# Substitutions in a minibinder against acyl carrier protein

The target is an acyl carrier protein from Bacillaceae.

Target sequence: MEKQEMLKVIQSSITSFTSLKAEKINFNSDMSGDLALDSTDRVELVLDLEEKFKISIPQDDYSWCKTIDDVITLIGKIQNSQEVSQ

Starting minibinder: SNLSEEERNRLKRQEADNMMRKFKEKFEQMKKDPELTPERIIYVMEQYLKLFQSELEEIKKEKFADEVVKLMEDYIEEVKKIIEEYKGKVKAAQ

Predicted complex (target, then binder):
């Protein structure tokens, strides 16, 4: 899946449980600083993304993510790993 | 920020209260969703428990007041009880 398509999925997820508008959510957006997502919001996001992308996202790896691009990169790595194993 | 120790502790207690409120709201939301299996609901609740446990460790590391530590410990115990009660209800329904 291309990064722009992943961005659209993430925008849809975040806007579904926050008051943020999609246009405020970009690759370089810092989840805590720019988007004001607190720790529970970040858990809700990762769990929703696991469902939408049909993957398991390790908490240790996710905890290092600061920007939306960090999350997209992590998802891409997990998806590539699953394709090789499958 | 130029926060007093008392104000710093007060804000952390508010953060902990908010975490517990959001957990309870999420649990009630999930129980109403016909698309979610009990296994998925339990998994999600376990991830919130891990978040609470991680927050407790940060509270201790940053040396917040003992009352803040105790509050978070009490919330963790309550989350564990909620999960176990739900597991019991699921088992009884099978």
């Amino acid at each position: 899946m291309e990064k722009q398509e992943m961005l659209k999925v993430i925008q849809s997820s975040i806007t579904s449980f926050t008051s943020l508008k999609a246009e405020k959510i970009n690759f370089n957006s810092d989840m805590s600083g720019d988007l004001a997502l607190d720790s529970t919001d970040r858990v809700e996001l990762v769990l929703d993304l696991e469902e939408k992308f049909k993957i398991s996202i390790p908490q240790d790896d996710y905890s290092w993510c600061k920007t939306i691009d960090d999350v997209i990169t992590l998802i891409g790595k997990i998806q590539n790993s699953q394709e090789v194993s499958q | 920020s130029n926060l007093s120790e008392e104000e710093r502790n007060r804000l952390k207690r508010q953060e902990a209260d908010n975490m517990m409120r959001k957990f309870k709201e999420k649990f009630e939301q999930m129980k109403k969703d016909p698309e979610l299996t009990p296994e998925r609901i339990i998994y999600v609740m376990e991830q919130y428990l891990k978040l609470f446990q991680s927050e407790l460790e940060e509270i201790k590391k940053e040396k917040f007041a003992d009352e803040v530590v105790k509050l978070m410990e009490d919330y963790i115990e309550e989350v564990k009880k909620i999960i176990e009660e739900y597991k019991g209800k699921v088992k009884a329904a099978q």

All structures and binding effects described here are computed, and none is measured.

## The patch around target L47 and the binder's third helix

Round 1 makes Y43R in the binder's second helix, where the tyrosine rests against target L47 and hydrogen-bonds to target E50. Predicted affinity falls sharply, and the starting design remains the baseline. The variant cannot be placed reliably on the target. Arginine could in principle pair with E50, but its flexible chain may be a poor replacement for the ring.

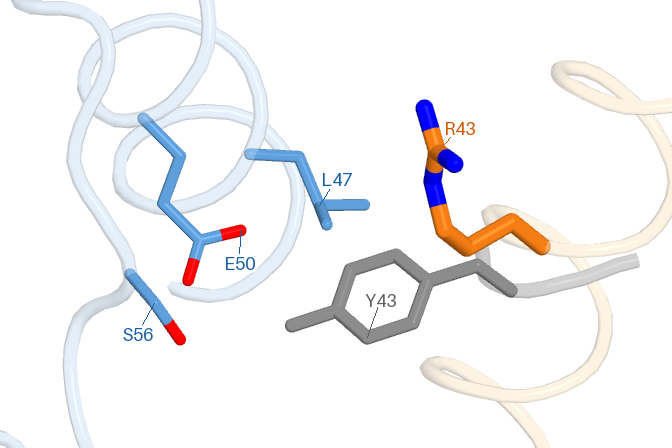
Y43R is shown with target L47, E50 and S56, with the old side chain in gray, the new one in orange and target residues in blue. Only one of the repeated predictions is pictured each time, with dashes for its possible hydrogen bonds; the text follows the consensus of the predictions, so the two can differ.

Round 2 introduces E78Q in the binder's third helix, at a position with no persistent target contact. Predicted affinity is essentially unchanged, and the substitution is not kept. The glutamine also finds no partner. Elsewhere, binder M19 loses its contact with target T40 and binder Y43 its hydrogen bond to target E50, at no evident cost.

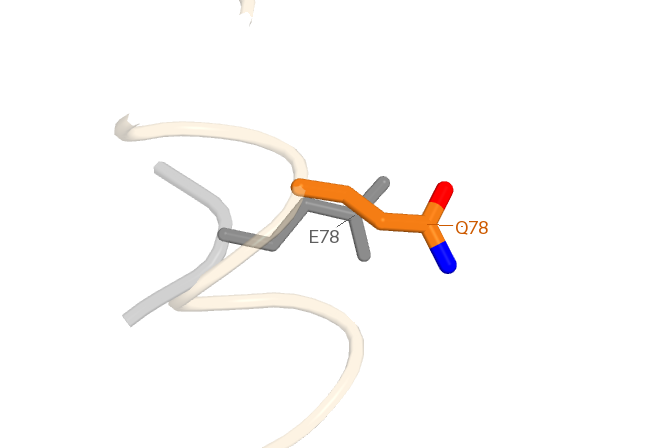
E78Q is shown with no target residue near enough to draw.

In round 3, R40L replaces a second-helix arginine that lies against target E51, forms a salt bridge with it and hydrogen-bonds to the backbone of target L47. The calculation strongly disfavors the change and yields no dependable complex. Leucine can make neither polar interaction, which probably explains the loss.

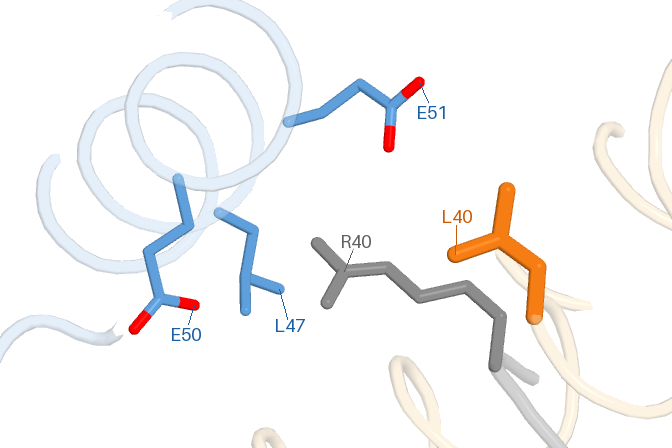
R40L is shown beside target L47, E50 and E51.

## The second helix against target T40 and V43

Round 4 combines Y43F/Y48R. Binder Y43 touches target L47 and E50, while Y48, farther along the same helix, covers target T40 and V43. The variant is expected to be a much weaker binder, and its position on the target is uncertain. Either the missing hydroxyl at 43 or the missing ring at 48 could be responsible.

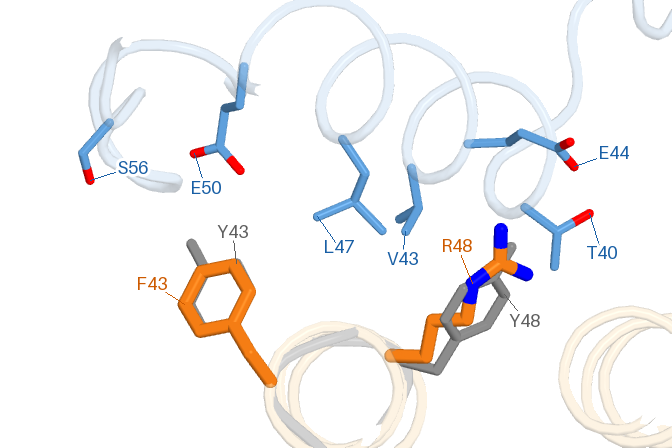
Y43F/Y48R is overlaid on the baseline's pose, with target T40, V43, E44, L47, E50 and S56.

Round 5 makes Q47V/L51A, also in the second helix. The glutamine lies against target L47, and the leucine against target S39, T40 and V43. The pair is predicted to improve binding and becomes the baseline. Binder V47 now meets target V43, while A51 only grazes target S39 and V43. Hydrogen bonds appear from binder Y48 to target E44 and from binder E55 to target S39, although binder K22 loses contact with target T40, and binder R40 and Y43 lose their interactions with target L47. Smaller nonpolar side chains may let the helix settle more favorably, but neither substitution can be credited alone.

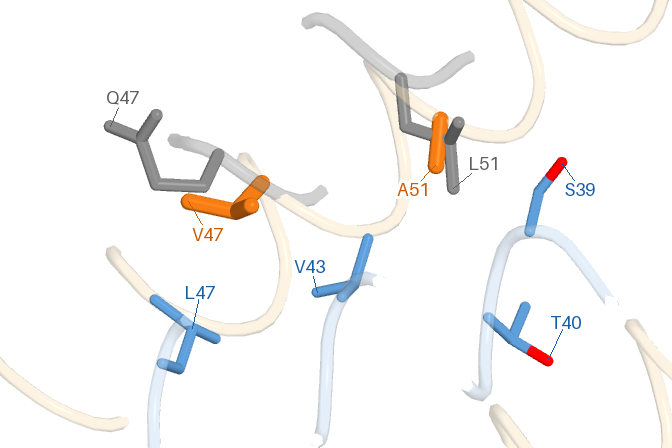
Q47V/L51A is shown with target S39, T40, V43 and L47.

Round 6 tests E15R/A51S, changing a first-helix glutamate that touches target D38 and the alanine that skims target S39 and V43. Predicted affinity is far lower than the baseline's. Both new residues keep the contacts of the old ones, so the contacts do not explain the result.

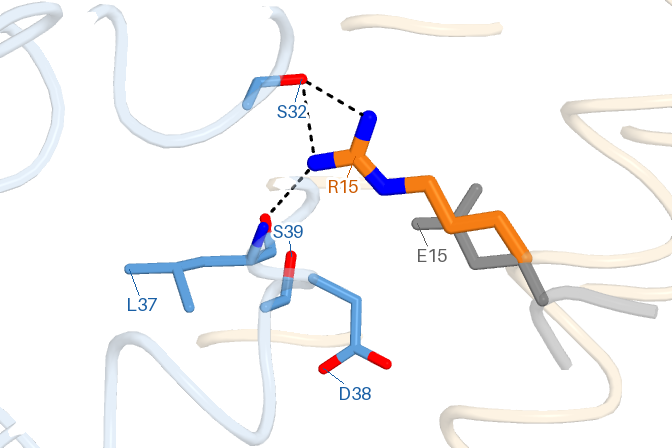
E15R is shown near target S32, L37, D38 and S39.

In round 7, Y48Q/E55L replaces the tyrosine that covers target T40 and V43 and bonds to E44, along with the glutamate that bonds to target S39. This is predicted to impair binding severely, and no reliable bound arrangement emerges. Loss of the ring's packing, of the hydrogen bond to S39, or of both is a plausible cause.

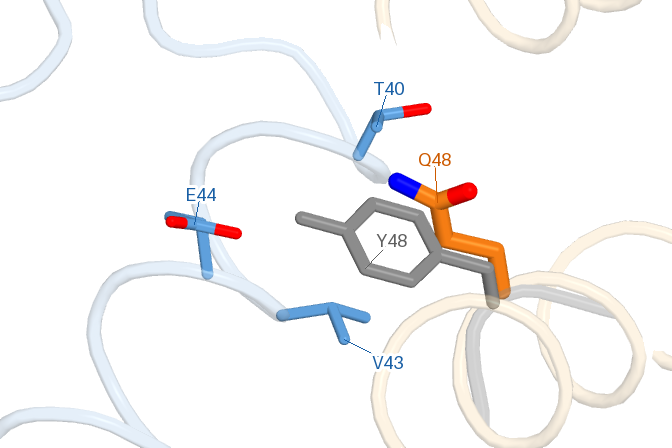
Y48Q is shown with target T40, V43 and E44.

Round 8 makes K22T/Y48F. Binder K22, in the first helix, forms salt bridges with target D38 and D41, and Y48 contacts target T40, V43 and E44. Predicted affinity falls steeply. The threonine touches target T40 and the phenylalanine still covers T40 and V43, but the salt bridges and the hydrogen bond to E44 are gone. Packing alone appears insufficient, though the two polar losses cannot be separated.

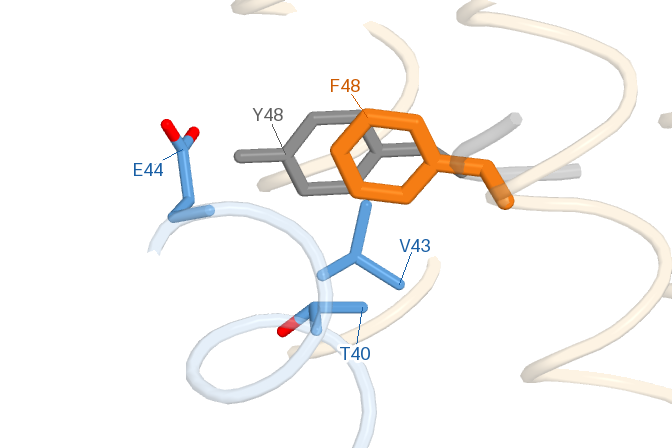
Y48F is shown against target T40, V43 and E44.

Round 9 applies Y48R alone, removing the ring from target T40 and V43 and the hydroxyl from target E44. The calculation heavily disfavors it and gives no trustworthy placement. Although arginine complements the charge of E44, it probably cannot reproduce the fit of a rigid ring over the methyl groups of threonine and valine.

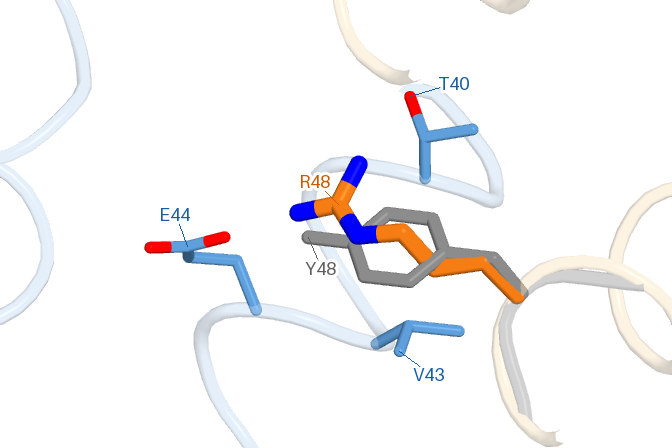
Y48R is overlaid on the baseline's pose beside target T40, V43 and E44.

Round 10 combines E15H/Y48Q, altering the binder's contact with target D38 and those with target T40, V43 and E44. A far weaker binder is expected, with no well-defined complex. Given round 9, losing the tyrosine is a likely cause, but the histidine may contribute. The baseline remains Q47V/L51A.

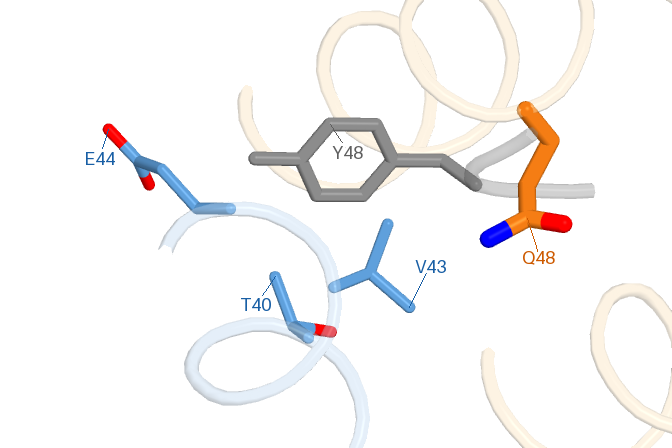
The Y48Q substitution of this pair is shown with target T40, V43 and E44.

## The region of target D38 and the supporting scaffold

Round 11 introduces M19E in the binder's first helix, where methionine rests on target D38 and T40. Predicted affinity rises substantially, and the substitution joins the baseline. The glutamate keeps both contacts and adds a hydrogen bond to the backbone of target S39. Binder K22 regains target T40, binder Y43 bonds to target E50, and binder V47 reaches target Q59. Target S39 lies at the start of a helix, where exposed backbone amides often accommodate a carboxylate. That interaction may outweigh repulsion from the nearby D38.

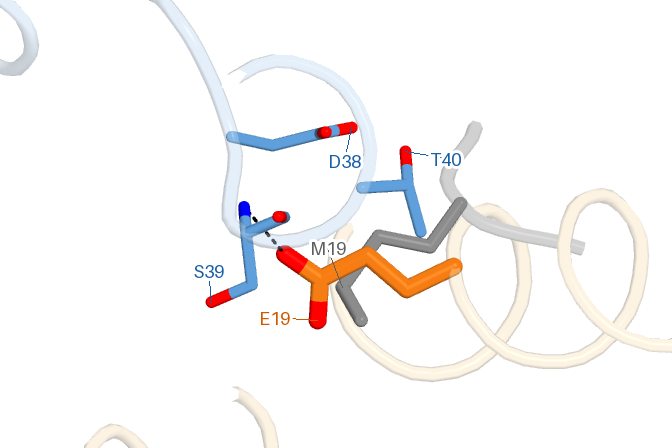
M19E is shown with target D38, S39 and T40.

Round 12 makes I42L at a second-helix position that has no lasting contact with the target. Predicted affinity holds about level, and the baseline keeps isoleucine. Leucine likewise stays out of the interface, consistent with a conservative exchange in the scaffold.

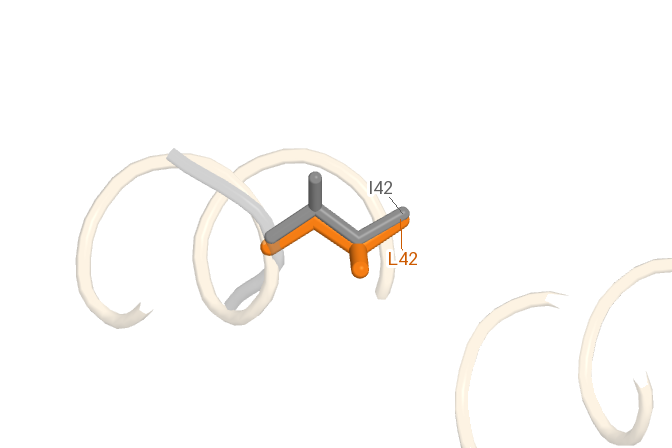
I42L is shown without target residues, none being close enough to draw.

In round 13, K22L/Y43E replaces the lysine that pairs with target D38 and D41 and touches T40, and the tyrosine that leans on and bonds to target E50. The pair is predicted to impair binding greatly, leaving the binder's placement unresolved. Removing a positive charge and adding a negative one probably suits these acidic patches poorly, though each substitution's share is unknown.

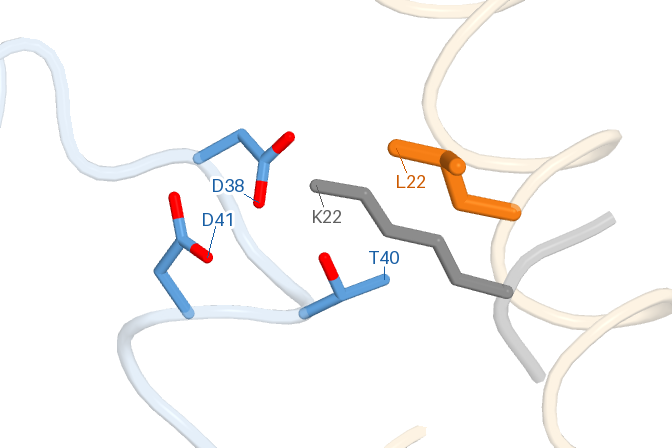
K22L is shown beside target D38, T40 and D41.

## The edge near target Q59 and the binder's periphery

Round 14 tests E19M/V47M. Binder E19 touches target D38 and T40 and bonds to the S39 backbone, while binder V47 contacts target V43, L47 and Q59. Predicted affinity is lower. The restored M19 keeps the packing but lacks the hydrogen bond, and M47 touches target V43 and L47 but not Q59. Among other shifts, binder Y43 loses its bond to target E50, and binder E15 lies near the like charge of target D38. The decline fits a reversal of round 11, so it does not establish that M47 is itself harmful.

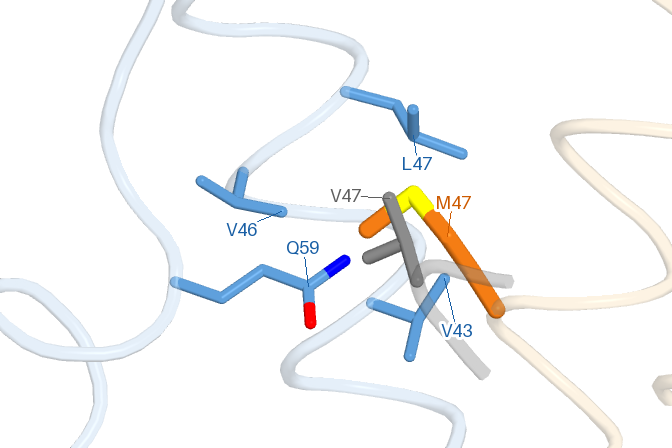
V47M is shown with target V43, V46, L47 and Q59.

Round 15 makes Y43H, replacing the tyrosine that lies against target E50 and hydrogen-bonds to it. The change is strongly disfavored by the calculation. Histidine holds no persistent target contact, suggesting that its shorter side chain cannot span the gap.

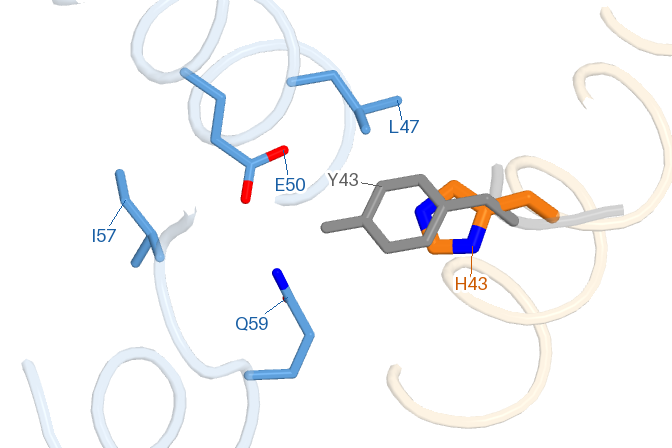
Y43H is shown near target L47, E50, I57 and Q59.

Round 16 combines E35S/K81A, in a binder loop and the third helix respectively, where neither residue steadily touches the target. Predicted affinity is about the same, and the baseline stands. The new residues also remain outside the interface, which probably accounts for the lack of effect.

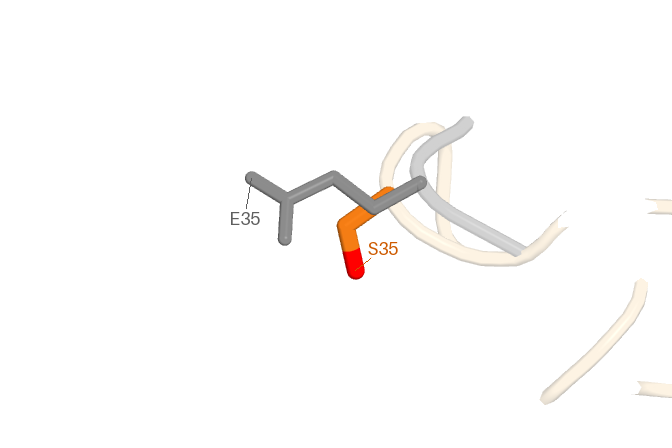
E35S is shown with no target residue within drawing range.

## The interface as a whole

The best design is Q47V/L51A/M19E, from round 11. Its interface is modelled with confidence, and its predicted affinity is far higher than that of the starting design.

Final sequence: SNLSEEERNRLKRQEADNEMRKFKEKFEQMKKDPELTPERIIYVMEVYLKAFQSELEEIKKEKFADEVVKLMEDYIEEVKKIIEEYKGKVKAAQ

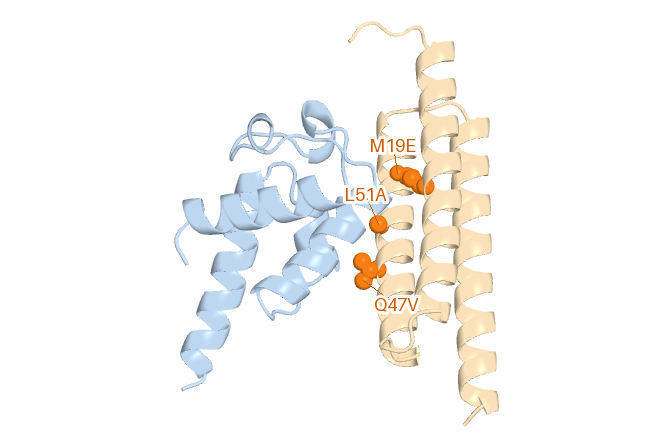
The final complex is shown with the target in pale blue, the binder in pale orange and the side chains of M19E, Q47V and L51A as orange spheres.

The predictions favor a binder that covers target T40, V43 and L47 and surrounds that patch with well-placed polar groups. On the binder's first helix, they favor glutamate at 19 for the backbone of target S39. The best design also retains lysine at 22 for target D38 and D41, and an untested lysine at 26 for target E44.

On the second helix, they favor tyrosine at 48 for target T40, V43 and E44, tyrosine at 43 for target E50, and the compact pair of valine at 47 and alanine at 51. Binder V44 and F52 add packing, and binder E55 bonds to target S39. Binder R40 is absent from the final contacts, but its replacement by leucine in the starting design argues for caution there.

The calculations disfavor every variant tried that removes either tyrosine or K22, although K22 is never changed alone. They also give no support to adding arginine simply because the target is acidic, and substitutions away from the interface make little predicted difference. The placement of a side chain appears to matter more here than its charge alone.